# Shaping a nanobody against a SnoaL-like protein

Our target is a bacterial SnoaL-like domain-containing protein: MDEPDPVQRLEDAINSHDPQRVADCFTPDYRSETPHRPAEGFTGSDRVLANWTAIFTRLPDLRAQVLRRATAGPELWSEWEMVGTGPDGTPVVMCGPVIMTTREGRIGWTRFYLSPVAAPASA

Our starting nanobody is: QLQLVESGGGLVQAGGSMRLSCAASGFTFSYITGWHRQAPGKQRELVAKILFDGTFYDDSVKGRFTISRDNTKNTVYLQMNSLKVEDTAVYYCAALDKANRRYYLYWGQGTQVTVSS

Predicted structure:
């Protein structure tokens, strides 16, 4: 059987709310880059596990959706949307692109650009 | 005029049932809609929501409350069964809509639900 592509696998893992399943999408030596917030970069799928454990605790209703995707050589580009409920009971949205490369079906490197949508407000 | 209007709240004895309704005008429920509640002295919290791929319920209401949407009436409902005193709160309808590549958040004015022992 063909395996799901890495982007679809990650989307499914996030929506399962199983942080180990999310971490399993990544290589043990995974490198996460956040060029717009450089202090937030990290290495290791152990950090993925810890981060997503915290995210699911804070946002038990979080759902993610891949809106579109493209390729550029070995890179997979995907546009993401994530919605949840913040601590004041207000819906929150994060969106933006993730650029990744893979090794043997696992994500080895990303540039992660998801950011909160500024103040989605009623008209 | 874009708005959400809740109805159906009131006083009910513990163990009873109540259905809340939320009608939209000026837009159509098409994305994420939900019910939130705020008890006195507490922060507003999510009760239930309809997502693009299913429903979500807070653990405190799971098995007792059911959210549904009737697109022909442009209305979202919250069926509340086996009500408890701790369900007493102002209940708010919320909609997160996605149109023209933009996000729009709408809140209703709230409806009081009071559960007496």
């Amino acid at each position: 059987m063909d395996e799901p592509d890495p982007v679809q696998r990650l989307e499914d893992a996030i929506n399962s709310h199983d942080p180990q399943r999310v971490a399993d999408c990544f290589t043990p030596d995974y490198r996460s880059e956040t060029p717009h917030r450089p202090a937030e970069g990290f290495t290791g799928s152990d950090r993925v596990l810890a981060n997503w454990t915290a995210i699911f605790t804070r946002l038990p209703d979080l759902r993610a959706q891949v809106l579109r995707r493209a390729t550029a050589g070995p890179e997979l580009w995907s546009e993401w949307e994530m919605v949840g409920t913040g601590p004041d009971g207000t819906p929150v949205v994060m969106c933006g692109p993730v650029i990744m490369t893979t090794r043997e079906g696992r994500i080895g490197w990303t540039r992660f650009y998801l950011s909160p949508v500024a103040a989605p407000a009623s008209a | 005029q874009l708005q959400l209007v809740e109805s159906g709240g009131g006083l009910v004895q513990a163990g009873g049932s109540m259905r809340l309704s939320c009608a939209a005008s000026g837009f159509t429920f098409s994305y994420i809609t939900g019910w939130h509640r705020q008890a006195p002295g507490k922060q507003r919290e999510l009760v239930a929501k309809i997502l693009f791929d299913g429903t979500f319920y807070d653990d405190s209401v799971k098995g007792r409350f059911t959210i549904s949407r009737d697109n022909t009436k442009n209305t979202v409902y919250l069926q509340m069964n086996s009500l408890k005193v701790e369900d007493t709160a102002v209940y708010y309808c919320a909609a997160l809509d996605k149109a023209n590549r933009r996000y729009y958040l709408y809140w209703g004015q709230g409806t009081q639900v009071t559960v007496s022992s």

The site is a stretch of target strands and neighboring loops. It offers charges at Asp61, Arg63 and Glu81, hydrophobic surface at Val83, Pro91, Val93 and Val117, and a tail ending at Ala123. The nanobody meets it mainly through its three binding loops, CDR1, CDR2 and CDR3. Numbering runs sequentially along each chain, without an antibody scheme.

The structures and the effects on binding are all computational predictions, not measured in any experiment. Each design mutates the best sequence so far, which we call the working design.

## 1. Phe56, Tyr103 and Leu105

We begin with Phe56 to Gly in CDR2, plus Tyr103 to Phe and Leu105 to Arg in CDR3. The result scores far below the starting nanobody. The mutations remove a ring lying against target Pro60 and Asp61, delete a hydroxyl bonded to target Glu81, and put a charge where leucine met target Pro91. No reliable complex emerges, so we cannot apportion blame.

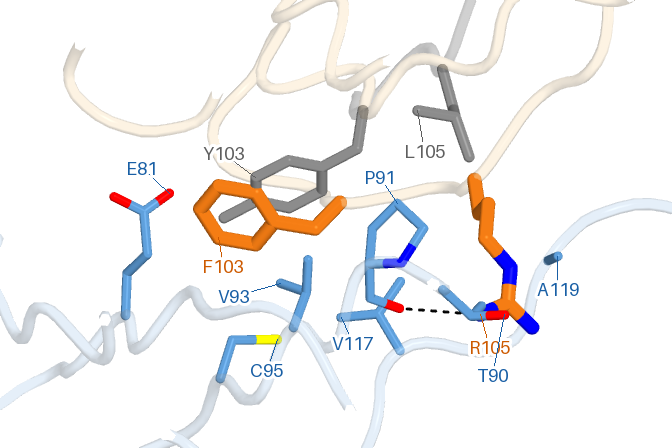
Tyr103 to Phe and Leu105 to Arg near target Glu81, Pro91 and Val93, with old side chains gray, new ones orange and target residues blue. The close-ups each come from a single predicted structure, whose polar contacts are dashed; only those that persist from model to model count as bonds in the text.

## 2. Asp53

Asp53 to Phe, alone in CDR2, is expected to reduce affinity sharply. The aspartate forms a salt bridge with target Arg63, and with phenylalanine the nanobody has no convincing placement. Losing the charge pair, adding bulk, or both could be responsible.

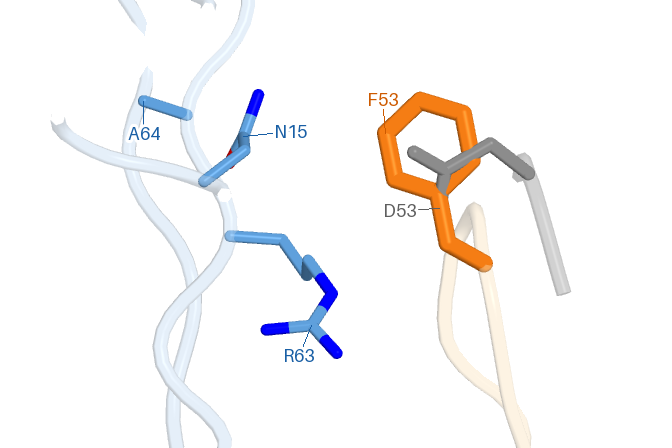
Asp53 to Phe beside target Asn15, Arg63 and Ala64.

## 3. Asp53, Phe56 and Tyr103

With Asp53 to Thr, Phe56 to Gly and Tyr103 to Lys, the nanobody is predicted to bind much more weakly. Threonine lacks the charge that paired with target Arg63, glycine has no side chain, and lysine seems a poor substitute for a ring against target Val93 and Val117. The new contacts are uncertain.

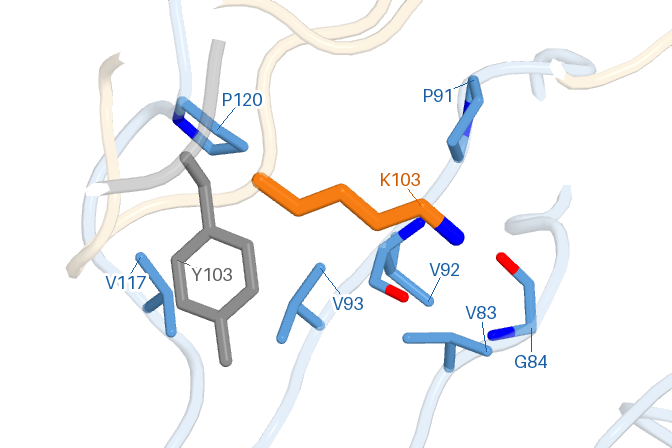
Tyr103 to Lys, overlaid on the earlier pose, near target Val93, Val117 and Pro120.

## 4. Tyr31, Phe52 and Tyr103

Next come Tyr31 to Ile, Phe52 to Trp and Tyr103 to Ile, one in each loop. We expect a far weaker binder. Isoleucine cannot replace the tyrosines' hydrogen bonds to target Glu81, and tryptophan may crowd target Arg63 through Gln65, where phenylalanine rests. Without a dependable structure, these remain inferences.

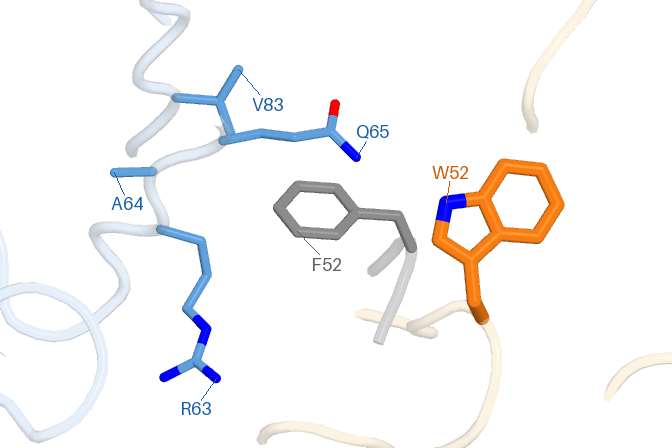
Phe52 to Trp, superimposed on the earlier pose, beside target Arg63, Ala64 and Gln65.

## 5. Phe52, Phe56 and Leu96

Phe52 to Ile, Phe56 to Met and Leu96 to Phe together score far below the start. CDR2 gives up rings that cover parts of the target between Pro60 and Gln65, while CDR3 gains bulk where leucine only grazes target Val83 and Val93. Shape mismatch is plausible, though the binding arrangement is unresolved.

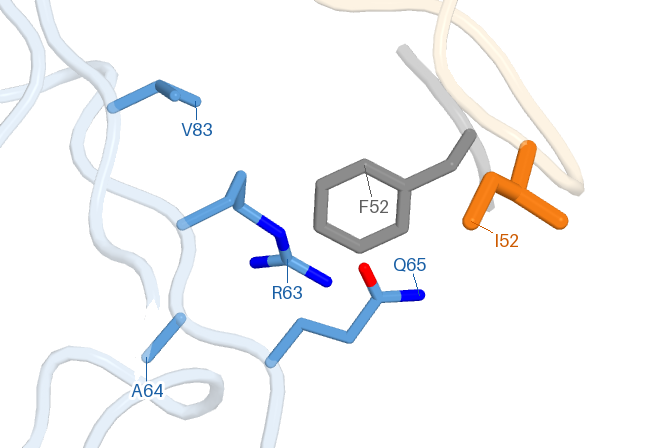
Phe52 to Ile, placed on the earlier pose, near target Arg63, Gln65 and Val83.

## 6. Leu105

Leu105 to Gln in CDR3 is expected to enhance affinity. Glutamine keeps leucine's contact with target Pro91, and its backbone now hydrogen bonds to that of target Ala121. Nearby, binder Leu96 settles against that same proline. In the framework, Arg44 gains a hydrogen bond to the backbone of target Asp88, while His36 trades its bond to target Gly89 for packing.

Since the new bond at 105 uses the main chain, the benefit may lie in how the loop sits. This becomes our working design.

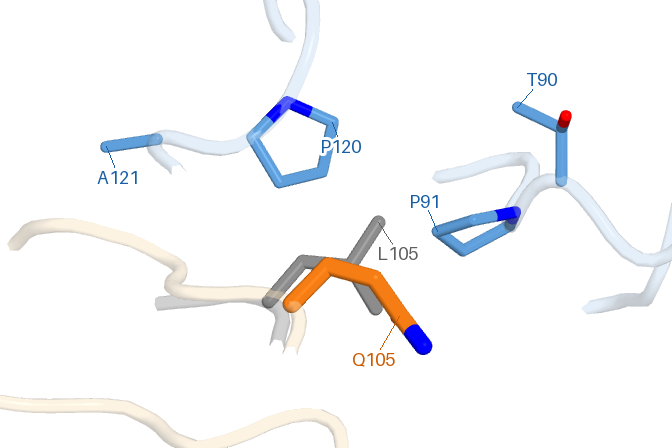
Leu105 to Gln among target Pro91, Pro120 and Ala121.

## 7. Ile32, Phe56 and Leu96

Now take Ile32 to Leu in CDR1, with Phe56 to Val and Leu96 to Phe. Predicted binding is much weaker. The original residues touch target Val83, Asp61 and Pro91, respectively, and their replacements cannot be placed reliably. All remain hydrophobic, which suggests that shape matters as well as greasiness.

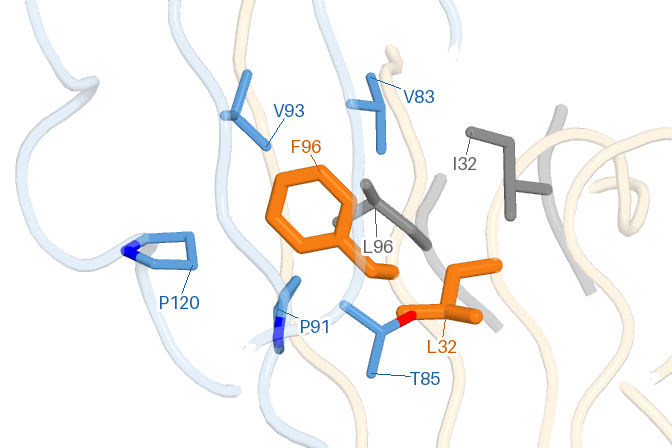
Leu96 to Phe and Ile32 to Leu near target Val83, Pro91 and Val93.

## 8. Ser30

With Ser30 to Arg in CDR1, the nanobody is predicted to bind more tightly. Neither residue holds a consistent contact with the target, so the contacts do not explain the gain. We carry Arg30 forward alongside Gln105.

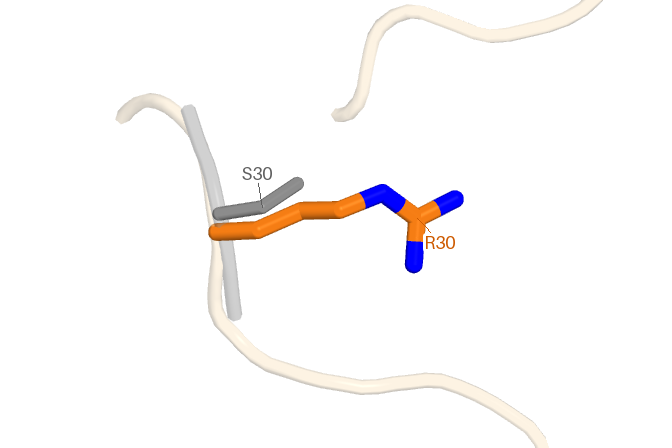
Ser30 to Arg, with no target residue close enough to draw.

## 9. Thr55, Tyr103 and Gln105

Thr55 to Pro, Tyr103 to Phe and Gln105 to Leu score far below the working design, with no trustworthy complex. Thr55 has no lasting target contact, but proline could distort CDR2. Phenylalanine lacks the hydroxyl that reaches target Glu81, and leucine undoes the mutation that brought the backbone bond to target Ala121.

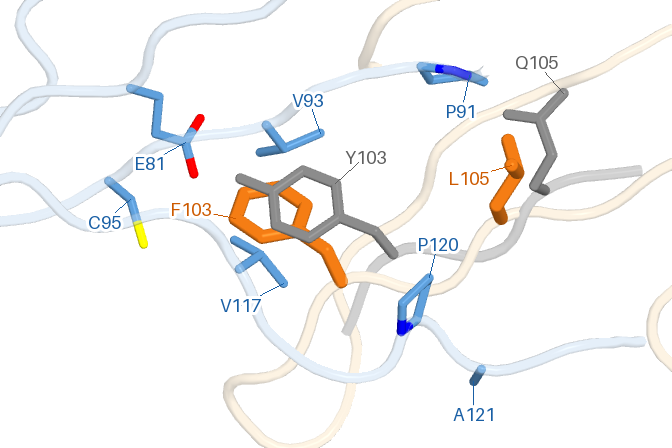
Tyr103 to Phe and Gln105 to Leu near target Glu81, Pro91 and Ala121.

## 10. Leu51, Asp53 and Tyr106

Here we have Leu51 to Tyr, Asp53 to Pro and Tyr106 to Asp, which are expected to reduce affinity greatly. In the working design, Leu51 leans on target Arg63 while Asp53 pairs with its charge, and Tyr106 in CDR3 covers target Ala123. The mutations may disturb both regions, although the resulting geometry is unclear.

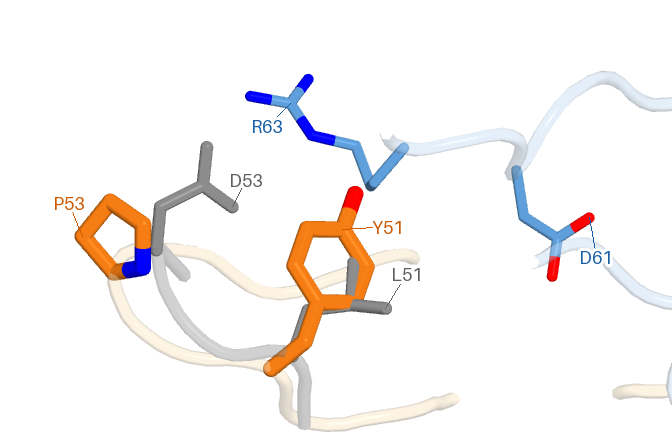
Leu51 to Tyr and Asp53 to Pro, overlaid on the earlier pose, beside target Asp61 and Arg63.

## 11. Tyr31, Lys49 and Leu96

Combine Tyr31 to Val, Lys49 to Phe and Leu96 to Glu, and we expect a much weaker binder. Valine cannot hydrogen bond to target Glu81, and phenylalanine cannot keep CDR2's salt bridge to target Asp61. Glutamate brings charge where leucine lay against target Pro91 and Pro120. No clear binding mode survives, and any of these could contribute.

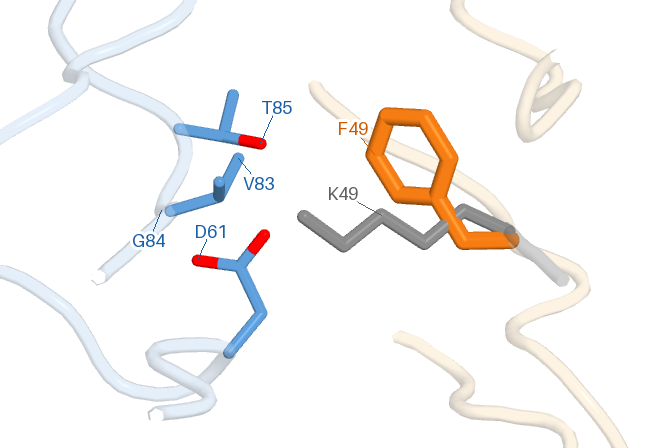
Lys49 to Phe, set on the earlier pose, near target Asp61, Val83 and Thr85.

## 12. Tyr31, Phe52 and Asp53

Tyr31 to Lys, Phe52 to Ile and Asp53 to Tyr score far below the working design. Lysine might in principle replace tyrosine's hydrogen bond to target Glu81 with a salt bridge, but no dependable structure supports that. Meanwhile, target Arg63 is deprived of its aromatic neighbor and its acidic partner.

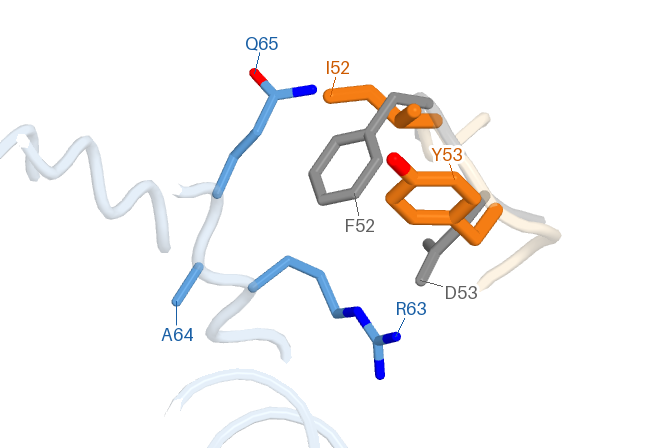
Asp53 to Tyr and Phe52 to Ile, superimposed on the earlier pose, beside target Arg63, Ala64 and Gln65.

## 13. Tyr31, Phe52 and Lys98

The design with Tyr31 to Met, Phe52 to Leu and Lys98 to Asp is predicted to bind far more weakly. Target Glu81 normally accepts a hydrogen bond from binder Tyr31 and pairs with Lys98 in CDR3, so aspartate could turn attraction into repulsion. The ring against target Arg63 also goes, and the nanobody's position becomes uncertain.

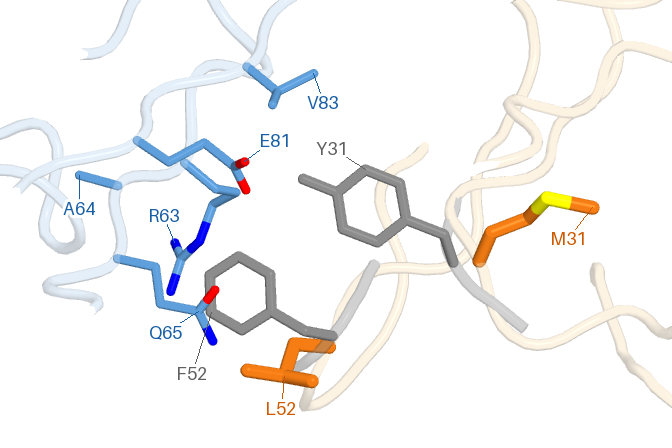
Tyr31 to Met and Phe52 to Leu, overlaid on the earlier pose, near target Arg63, Gln65 and Glu81.

## 14. Leu51, Gly54 and Tyr103

Leu51 to Ile, Gly54 to Ala and Tyr103 to Phe give what is expected to be a stronger binder. Isoleucine keeps leucine's contact with target Arg63 and also reaches target Asp61 and Val83. Alanine touches that arginine where glycine made no regular contact. Phenylalanine gives up target Glu81 but retains the packing on target Val93, Val117 and Pro120 and the backbone bond to Ala121.

Elsewhere, binder Arg30 now forms a salt bridge with target Glu81 and a hydrogen bond to target Gln65, while framework contacts with target Asp88 and Gly89 disappear. Closer CDR2 packing and the new charge pair may outweigh the losses, but no single mutation can take the credit. All three enter the working design.

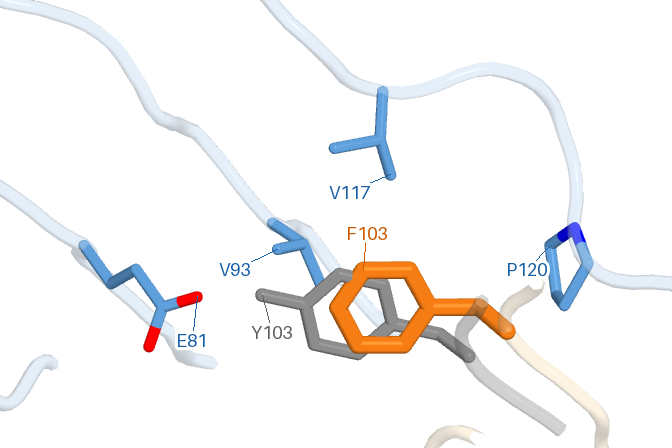
Tyr103 to Phe among target Glu81, Val93, Val117 and Pro120.

## 15. Ile51, Phe103 and Gln105

Ile51 to Leu, Phe103 to Tyr and Gln105 to Leu restore three starting residues. They are expected to reduce affinity severely, and no credible complex forms. The working design may depend on isoleucine's broader packing, or on the backbone bonds from Gln105 to target Ala121 and Ala123, but this combination cannot separate the causes.

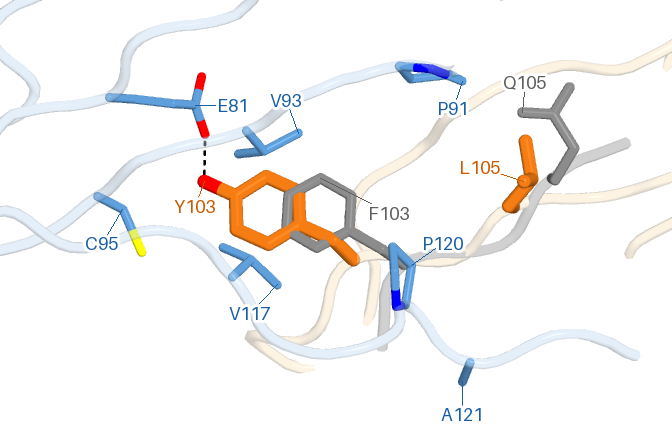
Phe103 to Tyr and Gln105 to Leu near target Glu81, Val93 and Ala121.

## 16. Phe52

Phe52 to Tyr adds only a hydroxyl, and it scores below the working design. The ring still lies across target Arg63, Ala64, Gln65 and Val83, while its packing on target Glu81 becomes a hydrogen bond. Binder Tyr31 loses target Val83 as binder Ile32 gains target Pro91. Perhaps the new bond does not repay the cost of stripping water from the hydroxyl and shifting CDR1.

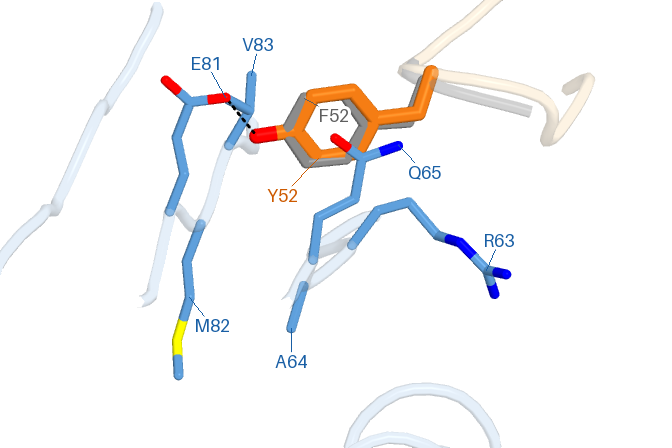
Phe52 to Tyr beside target Arg63, Gln65, Glu81 and Val83.

## 17. Arg30, Ala54 and Phe56

With Arg30 to Ser, Ala54 to Ser and Phe56 to Tyr, the nanobody is predicted to bind much more weakly. Ser54 adds a hydrogen bond to target Arg63, and Tyr56 stays against target Asp61. Ser30, however, loses arginine's links to target Gln65 and Glu81. That loss is a likely contributor, in keeping with design 8, though it is not isolated here.

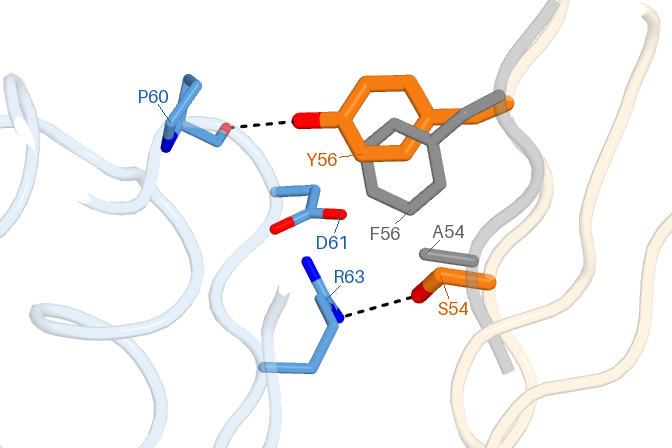
Phe56 to Tyr and Ala54 to Ser near target Pro60, Asp61 and Arg63.

## 18. Ala54, Phe56 and Leu96

Ala54 to Tyr, Phe56 to Tyr and Leu96 to Phe each enlarge a side chain. We expect a weaker binder. Tyr54 reaches target Asn15, Tyr56 hydrogen bonds to target Arg63 and the Asp61 backbone, and Phe96 adds target Val93. But binder Phe103 leaves target Pro120, and Gln105 loses its backbone bonds to target Ala121 and Ala123. The local gains seem to come at the expense of holding the tail.

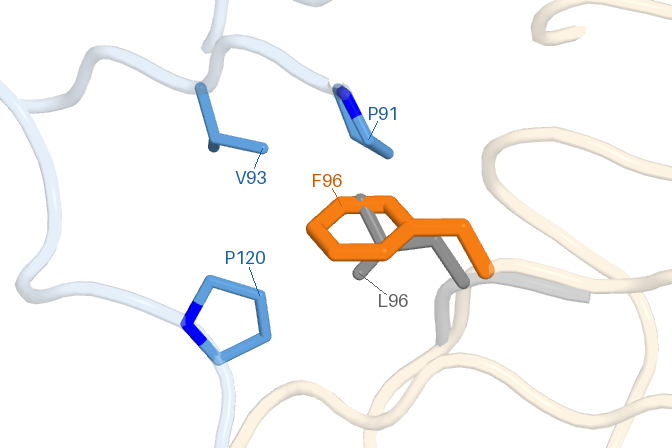
Leu96 to Phe among target Pro91, Val93 and Pro120.

## 19. Phe103

Phe103 to Ile is expected to reduce affinity. Isoleucine still meets target Val93 and Val117, but its other packing shifts from target Pro120 to Ala119, and its backbone bond from target Ala121 to Ala118. Binder Leu96 and Tyr104 lose contacts with the tail, and Arg30 loses its bond to target Gln65. A flat ring may help keep the tail aligned.

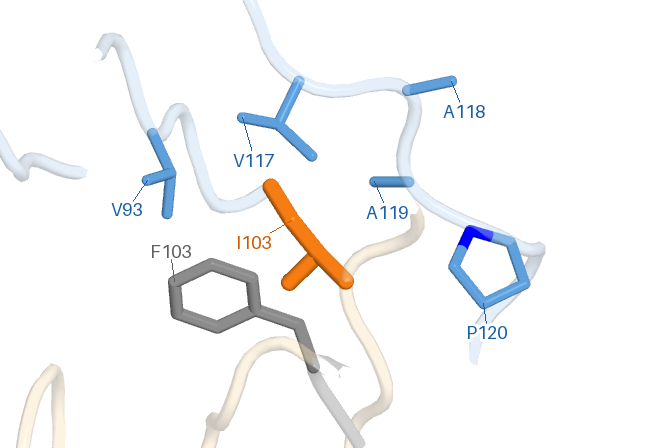
Phe103 to Ile near target Val93, Val117, Ala118, Ala119 and Pro120.

## What this target wants

The best overall is design 14, which is predicted to bind far more tightly than the start and has a confidently modeled interface. It carries Ser30 to Arg, Leu51 to Ile, Gly54 to Ala, Tyr103 to Phe and Leu105 to Gln.

Its sequence is: QLQLVESGGGLVQAGGSMRLSCAASGFTFRYITGWHRQAPGKQRELVAKIIFDATFYDDSVKGRFTISRDNTKNTVYLQMNSLKVEDTAVYYCAALDKANRRFYQYWGQGTQVTVSS

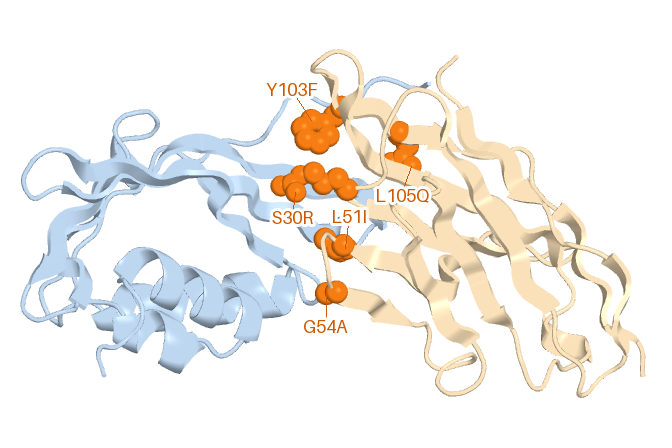
The final complex, with the target pale blue, the binder pale orange and side chains that differ from the start as orange spheres.

The predictions favor complementary partners for the target's charges. Binder Arg30, Tyr31 and Lys98 gather around target Glu81, and binder Lys49 pairs with target Asp61. Binder Asp53 is also worth keeping: every design replacing it scores far lower, although its salt bridge is not among the final contacts.

Around those charges, the predictions favor closely fitting hydrophobic side chains. That means Ile32 and Ile51 on target Val83, Phe52 and a small Ala54 against target Arg63, Phe56 beside target Asp61, and Leu96 against target Pro91 and Pro120. Several of these were changed only in combination, so their individual needs are less certain. In CDR3, the preference is for an aromatic ring at 103 and glutamine over leucine at 105, with their backbones bonded to the target's tail and binder Tyr104 and Tyr106 resting against it.

The predictions argue against removing charge partners, trading interface rings for aliphatic side chains, and adding bulk that loosens the tail. An extra hydrogen bond, as with tyrosine at 52, is not enough to recommend a mutation; what this target appears to reward is a contact that leaves the surrounding fit intact.